The site on this bacterial CYTH domain-containing protein poses a mixed chemical problem. Its strands present aliphatic and aromatic side chains, while an adjoining helix and loop add polar and charged groups. A binder has to cover the greasy surface and also accommodate its polar neighbours.

Target sequence: MEIERKFTIKELPARLDTYAFLRIEQAYLNTDPTIRIRKQDEEYYLTYKGKGLLAREEYNLPLNKESYEHLREKADGNIISKTRYLIPIEKPDFSPDFSLSEQEAGAPLKIELDIFDDPFRPLVIAEVEFPTENAANAFLPPAWFEEDVTMDPSYHNSNLSRKIFK

Starting minibinder, 76 residues: NMVDKIDIVYQKIIKEVNDREVLEKVLIALASTAINAHEELEKEKDKKIKEREKERLLNLVIELLAKIKDKRRALQ

Co-folded model of the target and the binder:
């Protein structure tokens, strides 16, 4: 089970070059439910995602390079490429209106900042994963985040894979 | 064995099914079956057998997924 909020951003944070990042390529064999293949640097896998918006079951099958490339030829829609920066949240801010458990308050959080390649430019999406829905609801995003788009399916990668560019 | 059974069952299903919507369901079922089979193979204690069977499973699953996608596209 993955509990995740998604945001657009006002501007890129300073010193992006100081953070770890991943190069991601992915494509879809099926969109609903999701059967996705992904290359993440030199790791390859197939992902099955169950139904859901905020919370979804996720299962992975390891692939190798040859298998990934073979299945990529069978994928539907757009191949998606992006750079994912991993930005730790040193002191996450939470609304005082929520009672957080010790586990919730102490859980490490990070921002996964996805900067998409063409044809999706200038799309940038920030994602944060939470241990519980209570922590997700309590979380106050940093000032450089813009709109919470968690419930907007047009920001799902599976829907981006089906987008038509002319 | 488990990998052989998957091969026999899915080859037959793919051959006999000619409906695009049913082939989509077969694709989804195969992905789930492959994930479960992989998890079962991780329980194997003999390292040589485990790695051999994982390779056999991967090669089979890739073949079957590709075959389903090809057949589904041909039926458009």
């Amino acid at each position: 089970m993955e509990i995740e909020r998604k945001f657009t951003i006002k501007e890129l944070p300073a010193r992006l070059d100081t953070y770890a990042f991943l190069r991601i390529e992915q494509a879809y064999l099926n969109t609903d439910p999701t059967i996705r293949i992904r290359k993440q640097d030199e790791e390859y896998y197939l992902t099955y995602k169950g139904k859901g918006l905020l919370a979804r079951e996720e299962y992975n099958l390891p692939l190798n390079k040859e298998s990934y490339e073979h299945l990529r030829e069978k994928a539907d829609g757009n191949i998606i490429s992006k750079t994912r920066y991993l930005i730790p949240i040193e002191k996450p801010d939470f609304s005082p209106d929520f009672s957080l458990s010790e586990q919730e308050a102490g859980a490490p959080l990070k921002i996964e900042l996805d900067i998409f390649d063409d044809p999706f430019r200038p799309l940038v999406i920030a994602e944060v994963e939470f241990p519980t829905e209570n922590a997700a609801n309590a979380f106050l995003p940093p000032a450089w985040f813009e709109e919470d788009v968690t419930m907007d399916p047009s920001y799902h990668n599976s829907n981006l894979s089906r987008k038509i560019f002319k | 064995n488990m990998v052989d059974k998957i091969d026999i069952v899915y080859q037959k299903i793919i051959k006999e099914v000619n409906d695009r919507e049913v082939l989509e369901k077969v694709l989804i079922a195969l992905a789930s079956t492959a994930i479960n089979a992989h998890e079962e193979l991780e329980k194997e204690k003999d390292k040589k057998i485990k790695e051999r069977e994982k390779e056999r499973l991967l090669n089979l699953v890739i073949e079957l997924l590709a075959k389903i996608k090809d057949k589904r596209r041909a039926l458009q």

The binder's second helix lies mainly against the target's strands, and its third runs along the target's helix and loop. All structures and binding outcomes here are computed, and none comes from an assay. Each step makes one mutation in the template, meaning the best design so far.

## Step 1: E24N

Versus the template, the E24N variant is probably the weaker binder. E24, on the binder's second helix, rests against target N30, whereas asparagine finds no lasting partner. The shorter side chain may simply lack the reach. E24 stays.

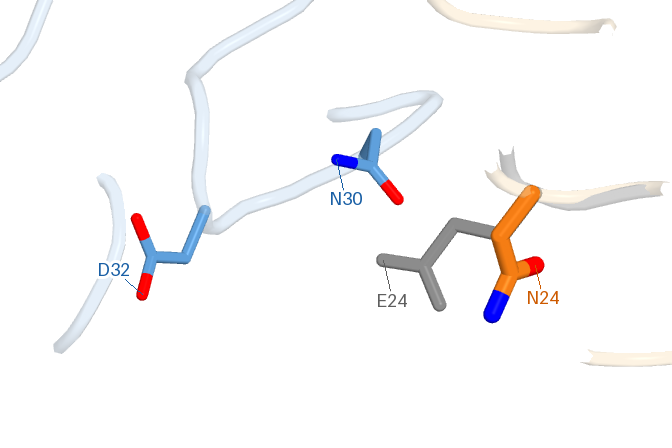
E24N beside target N30 and D32, with the old side chain gray, the new one orange and target residues blue. Throughout, dashed lines are the polar contacts of just the one model drawn; the description keeps to bonds found in a majority of the models.

## Step 2: A66D

The predicted verdict on A66D is a severely impaired binder. A66, on the third helix, sits against target K74. Aspartate might seem a natural partner for lysine, but the variant yields no reliable bound arrangement, so its contacts cannot be read. The space may be too tight for a larger, charged group. A66 stays.

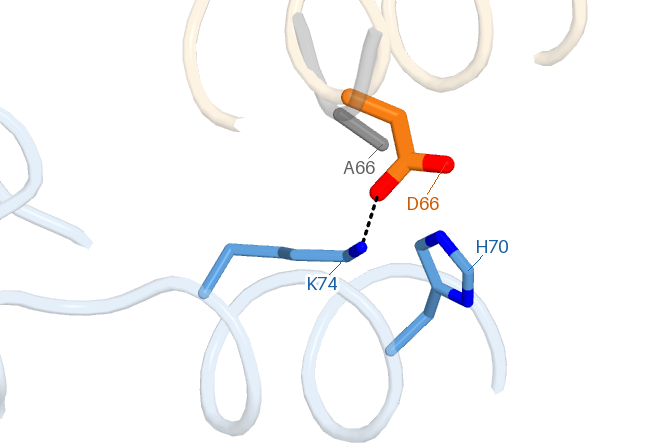
A66D with target H70 and K74.

## Step 3: I28V

In terms of predicted binding, I28V is an improvement over the template. Isoleucine on the second helix touches target P33 and I35. Valine keeps P33 and meets Y48 in place of I35. Being one carbon smaller may let it settle more comfortably on this hydrophobic patch. V28 enters the template.

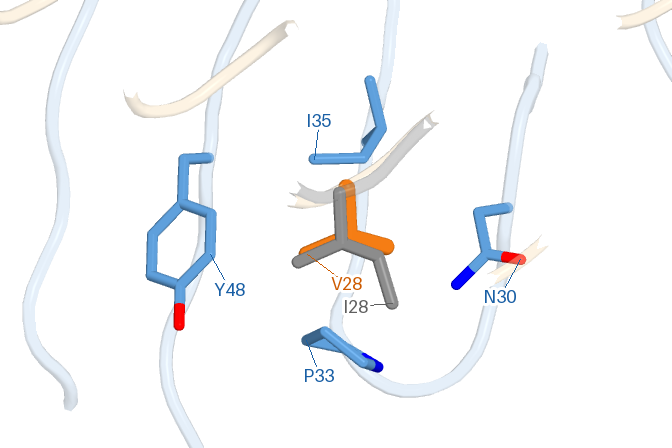
I28V among target N30, P33, I35 and Y48.

## Step 4: A66Y

If A66Y were made, binding would probably be badly compromised. Tyrosine reaches target H70 as well as K74, but binder I62 loses H70, and binder R73 ends up near the like charge of target K74. The ring seems to disturb its neighbours in a space suited to something small. The template keeps alanine.

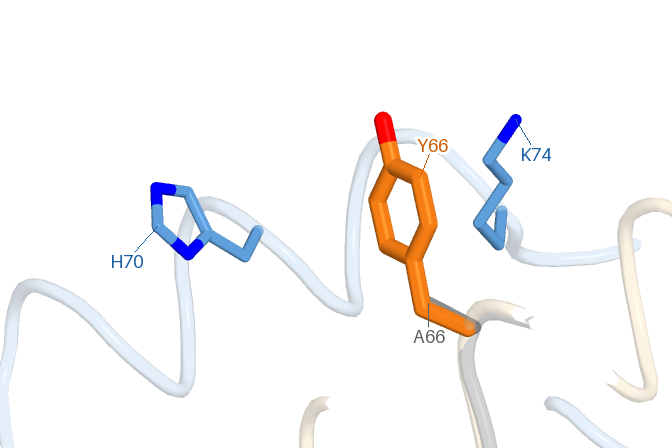
A66Y with target H70 and K74.

## Step 5: L65I

According to the structural model, L65I leaves binding essentially unaffected. This third-helix position keeps target L71 and adds L29, while binder V28 picks up target I35. The extra contacts bring no clear benefit, suggesting that either aliphatic shape serves. L65 stays.

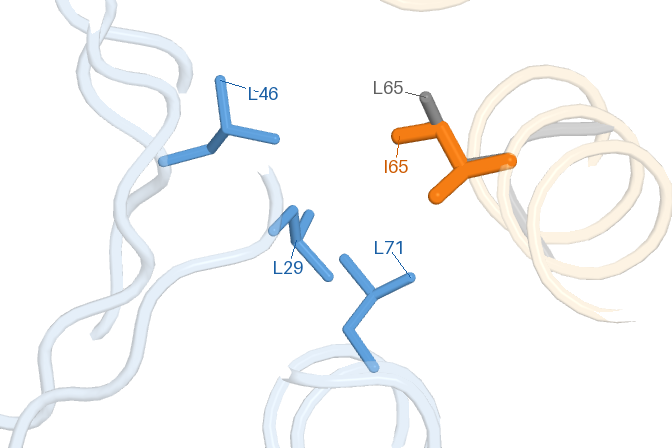
L65I near target L29, L46 and L71.

## Step 6: I62F

As far as predicted binding goes, I62F is strongly detrimental. Both side chains reach from the third helix to target S67, H70 and L71. Binder L58 even gains target N64, and binder R73 adds a hydrogen bond to the backbone of target E73. These contacts do not explain the loss, though the ring may be too bulky between the helices. The mutation is dropped.

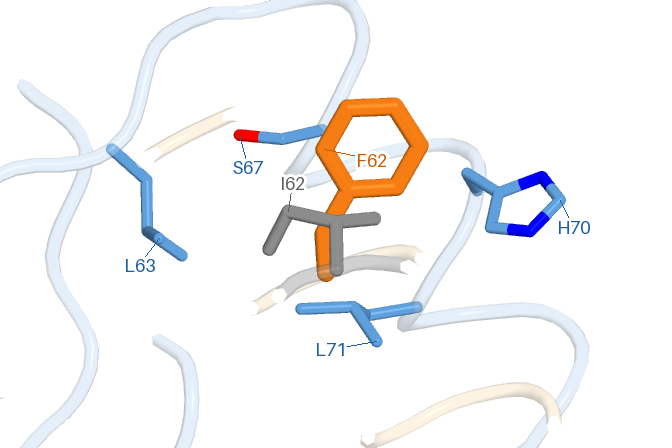
I62F among target L63, S67, H70 and L71.

## Step 7: R73K

The R73K variant probably binds about as well as the template. Arginine, near the end of the third helix, leans on target K74 and hydrogen-bonds to the backbone of K74 and A75. Lysine holds none of these contacts, so they appear dispensable, at least while the positive charge remains. R73 stays.

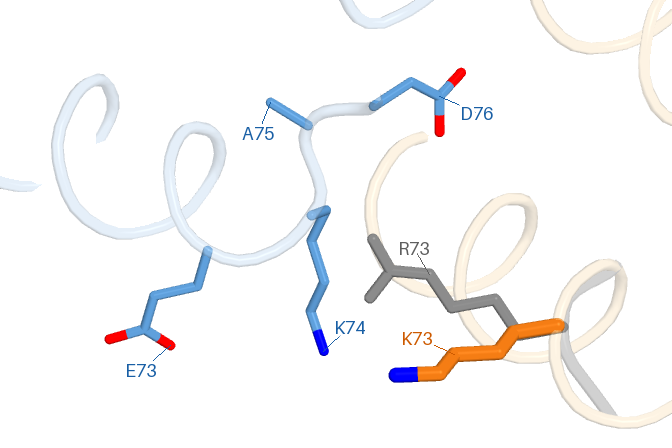
R73K beside target E73, K74, A75 and D76.

## Step 8: R73Y

For R73Y, the computed verdict is an impaired binder. Tyrosine gives up the same contacts that lysine does, and the binder also sits differently on the target. Since lysine is tolerated, the cost may come from losing the charge or adding a rigid ring. The template is unchanged.

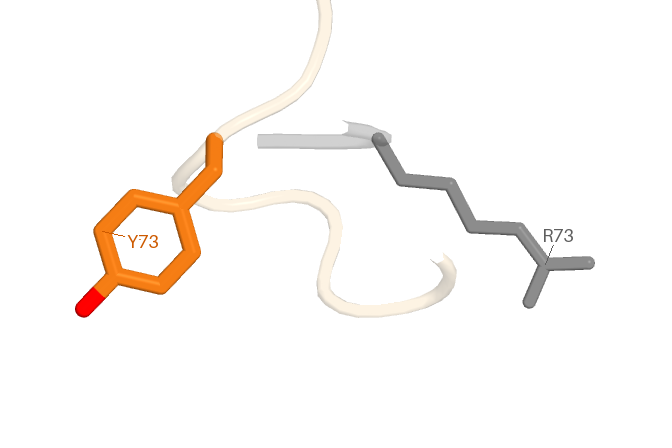
R73Y with the old binder laid onto the new pose and no target residue close enough to draw.

## Step 9: H38Y

In terms of modelled binding, H38Y is a step backward. Histidine and tyrosine both lie against target L61 and P62 from the second helix. The unchanged contacts offer no explanation, although the larger ring may fit less well. H38 stays.

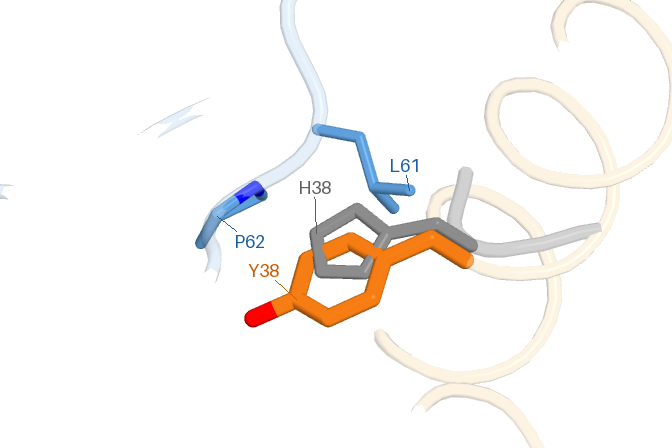
H38Y against target L61 and P62.

## Step 10: I62T

With I62T, binding would probably be improved. Threonine keeps isoleucine's contacts with target S67, H70 and L71 and adds a hydrogen bond to S67. Nearby, binder L58 gains target N64 and S67, and binder A66 gains target H70. The smaller side chain may let the helices fit together better, and the hydroxyl could also contribute. T62 joins V28 in the template.

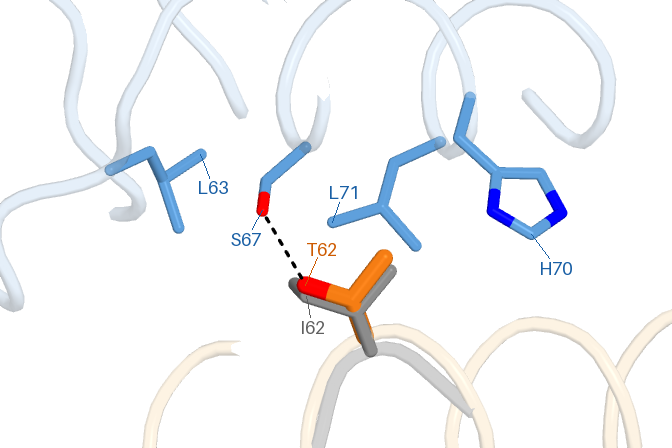
I62T among target L63, S67, H70 and L71.

## Step 11: R72M

In the model, R72M leaves binding about where it was. Neither residue at this third-helix position engages the target consistently. The binder shifts and its L27 loses target I35, at no evident cost. R72 stays.

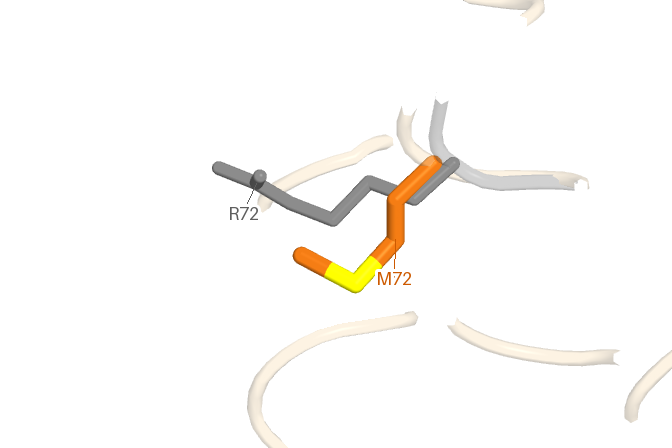
R72M, with no target residue near enough to draw.

## Step 12: E40Q

As far as binding goes, E40Q is predicted to be neutral. The mutation removes a charge from the second helix, where neither side chain has a stable target partner. Binder V28 touches target Y48 again, a contact that comes and goes among variants. E40 stays.

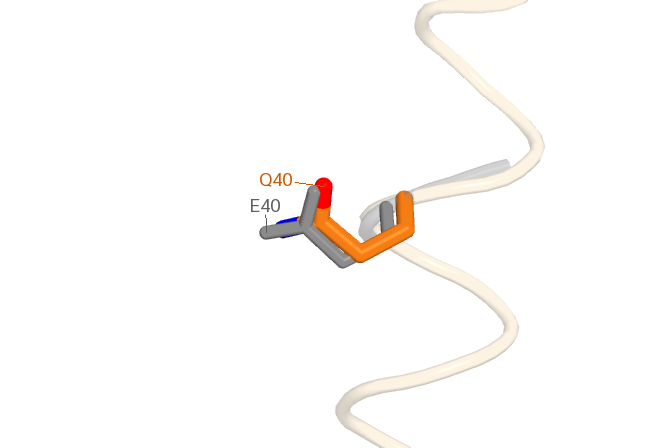
E40Q, with no target residue within drawing range.

## Step 13: T62V

Versus the template, T62V is probably an equally good binder. Valine has nearly threonine's shape and still meets target S67, H70 and L71, but its side chain cannot hydrogen-bond. Binder L58 also loses target N64, and binder A66 loses target H70. This suggests that threonine's advantage over isoleucine comes mostly from its smaller size. T62 stays.

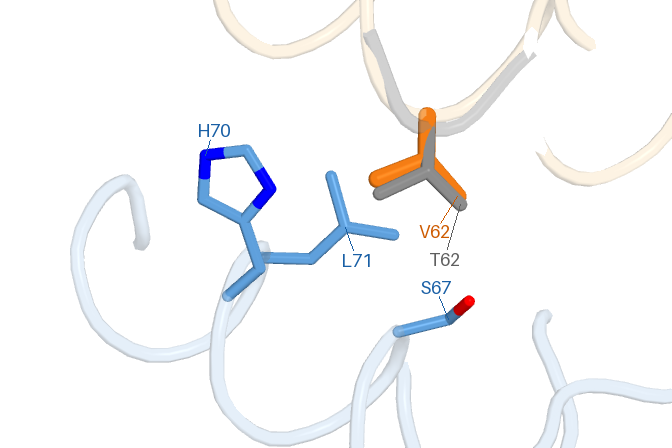
T62V with target S67, H70 and L71.

## Step 14: S32L

The predicted verdict on S32L is an improved binder. Serine on the second helix only grazes target Y48. Leucine lies firmly against it, and binder V28 regains that tyrosine too. A larger nonpolar side chain plausibly shields more of the aromatic ring from water. L32 is carried forward with V28 and T62.

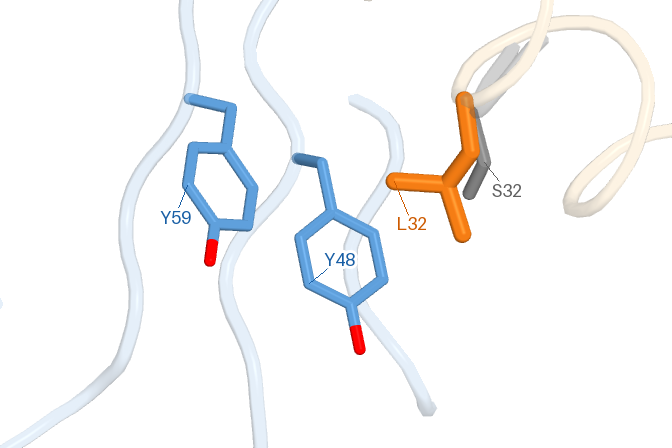
S32L beside target Y48 and Y59.

## Step 15: E24R

For expected binding, E24R is neither a gain nor a loss. Glutamate only brushes target N30 in this template. Arginine rests on N30 and hydrogen-bonds to the backbone of target D32, while binder V28 loses target Y48. Taken with E24N, this hints that length matters more than the sign of the charge, though the templates differ. E24 stays.

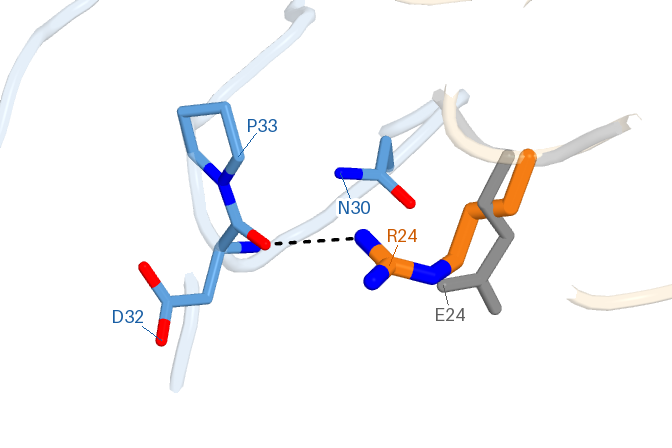
E24R near target N30, D32 and P33.

## Step 16: L32M

If L32M were made, binding would probably be little changed. Methionine keeps leucine's contact with target Y48 and extends to Y59. Covering Y48 with a sizeable nonpolar group seems to be enough. L32 stays.

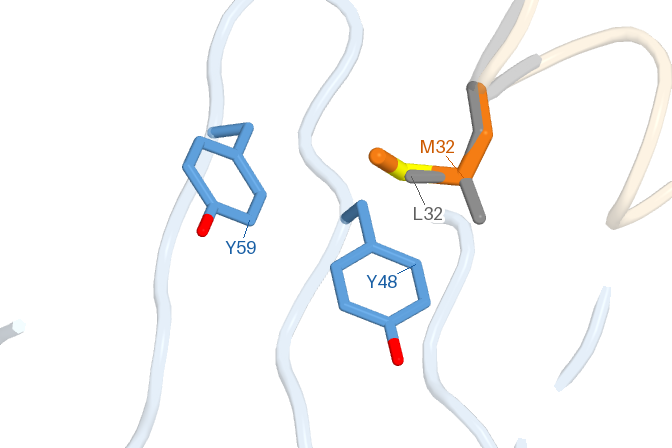
L32M beside target Y48 and Y59.

## Step 17: K69G

According to the model, K69G has no clear effect on binding. Lysine on the third helix touches target K74, hydrogen-bonds to the backbone of L29 and forms a salt bridge with D76. Glycine loses all of this, but binder R72 takes over the L29 and D76 interactions, which probably masks the loss. K69 stays.

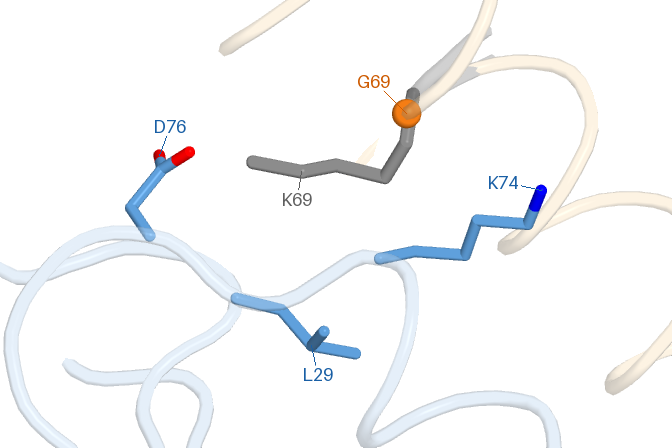
K69G with target L29, K74 and D76.

## Step 18: A66S

As far as computed binding goes, A66S is neutral. Alanine touches target H70 and K74, while serine keeps K74 and hydrogen-bonds to H70. Unlike aspartate or tyrosine, it is both small and uncharged, and its new bond may just repay the cost of taking a hydroxyl out of water. A66 stays.

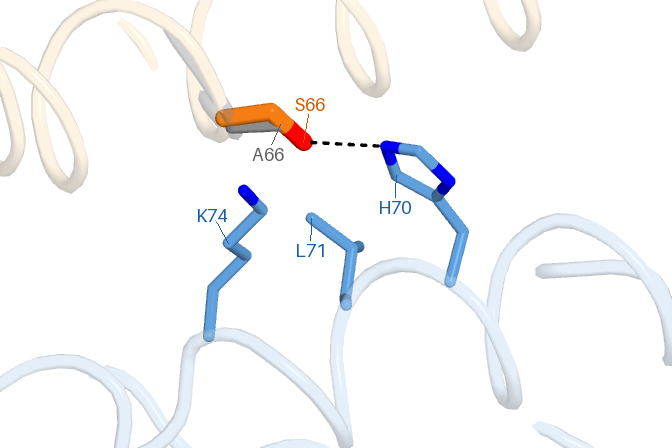
A66S with target H70, L71 and K74.

## The resulting design

The best design in the series carries I28V/S32L/I62T. It is predicted to bind far better than the start, and its interface is modelled with confidence.

Final sequence: NMVDKIDIVYQKIIKEVNDREVLEKVLVALALTAINAHEELEKEKDKKIKEREKERLLNLVTELLAKIKDKRRALQ

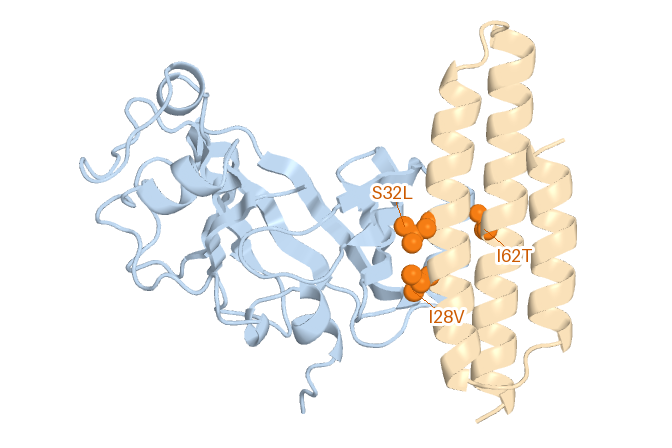
The whole final complex, with the target pale blue, the binder pale orange and the I28V/S32L/I62T side chains as orange spheres.

## What this target wants

Over the target's strands, the predictions favor a largely nonpolar second helix. That means a compact valine at binder position 28, and leucine or methionine at 32 to cover target Y48. Binder L27, A31 and I35 complete this face, though they are not varied here. Histidine is preferred to tyrosine at 38, and a long charged residue at 24 appears preferable to asparagine.

Against the target's helix, the predictions favor small side chains: threonine or valine at binder position 62 and alanine or serine at 66, with leucine or isoleucine at 65. Phenylalanine at 62 and tyrosine or aspartate at 66 bring the largest predicted losses and are the main things to avoid.

At the charged edge, binder K69 and R73 pair with target D76, and binder D70 with target K74. The predictions tolerate lysine at 73 but disfavor tyrosine, and they allow the loss of K69 when R72 is there to stand in. Overall, they favor side chains of fitting size, and an added contact or hydrogen bond alone is a poor guide to improvement.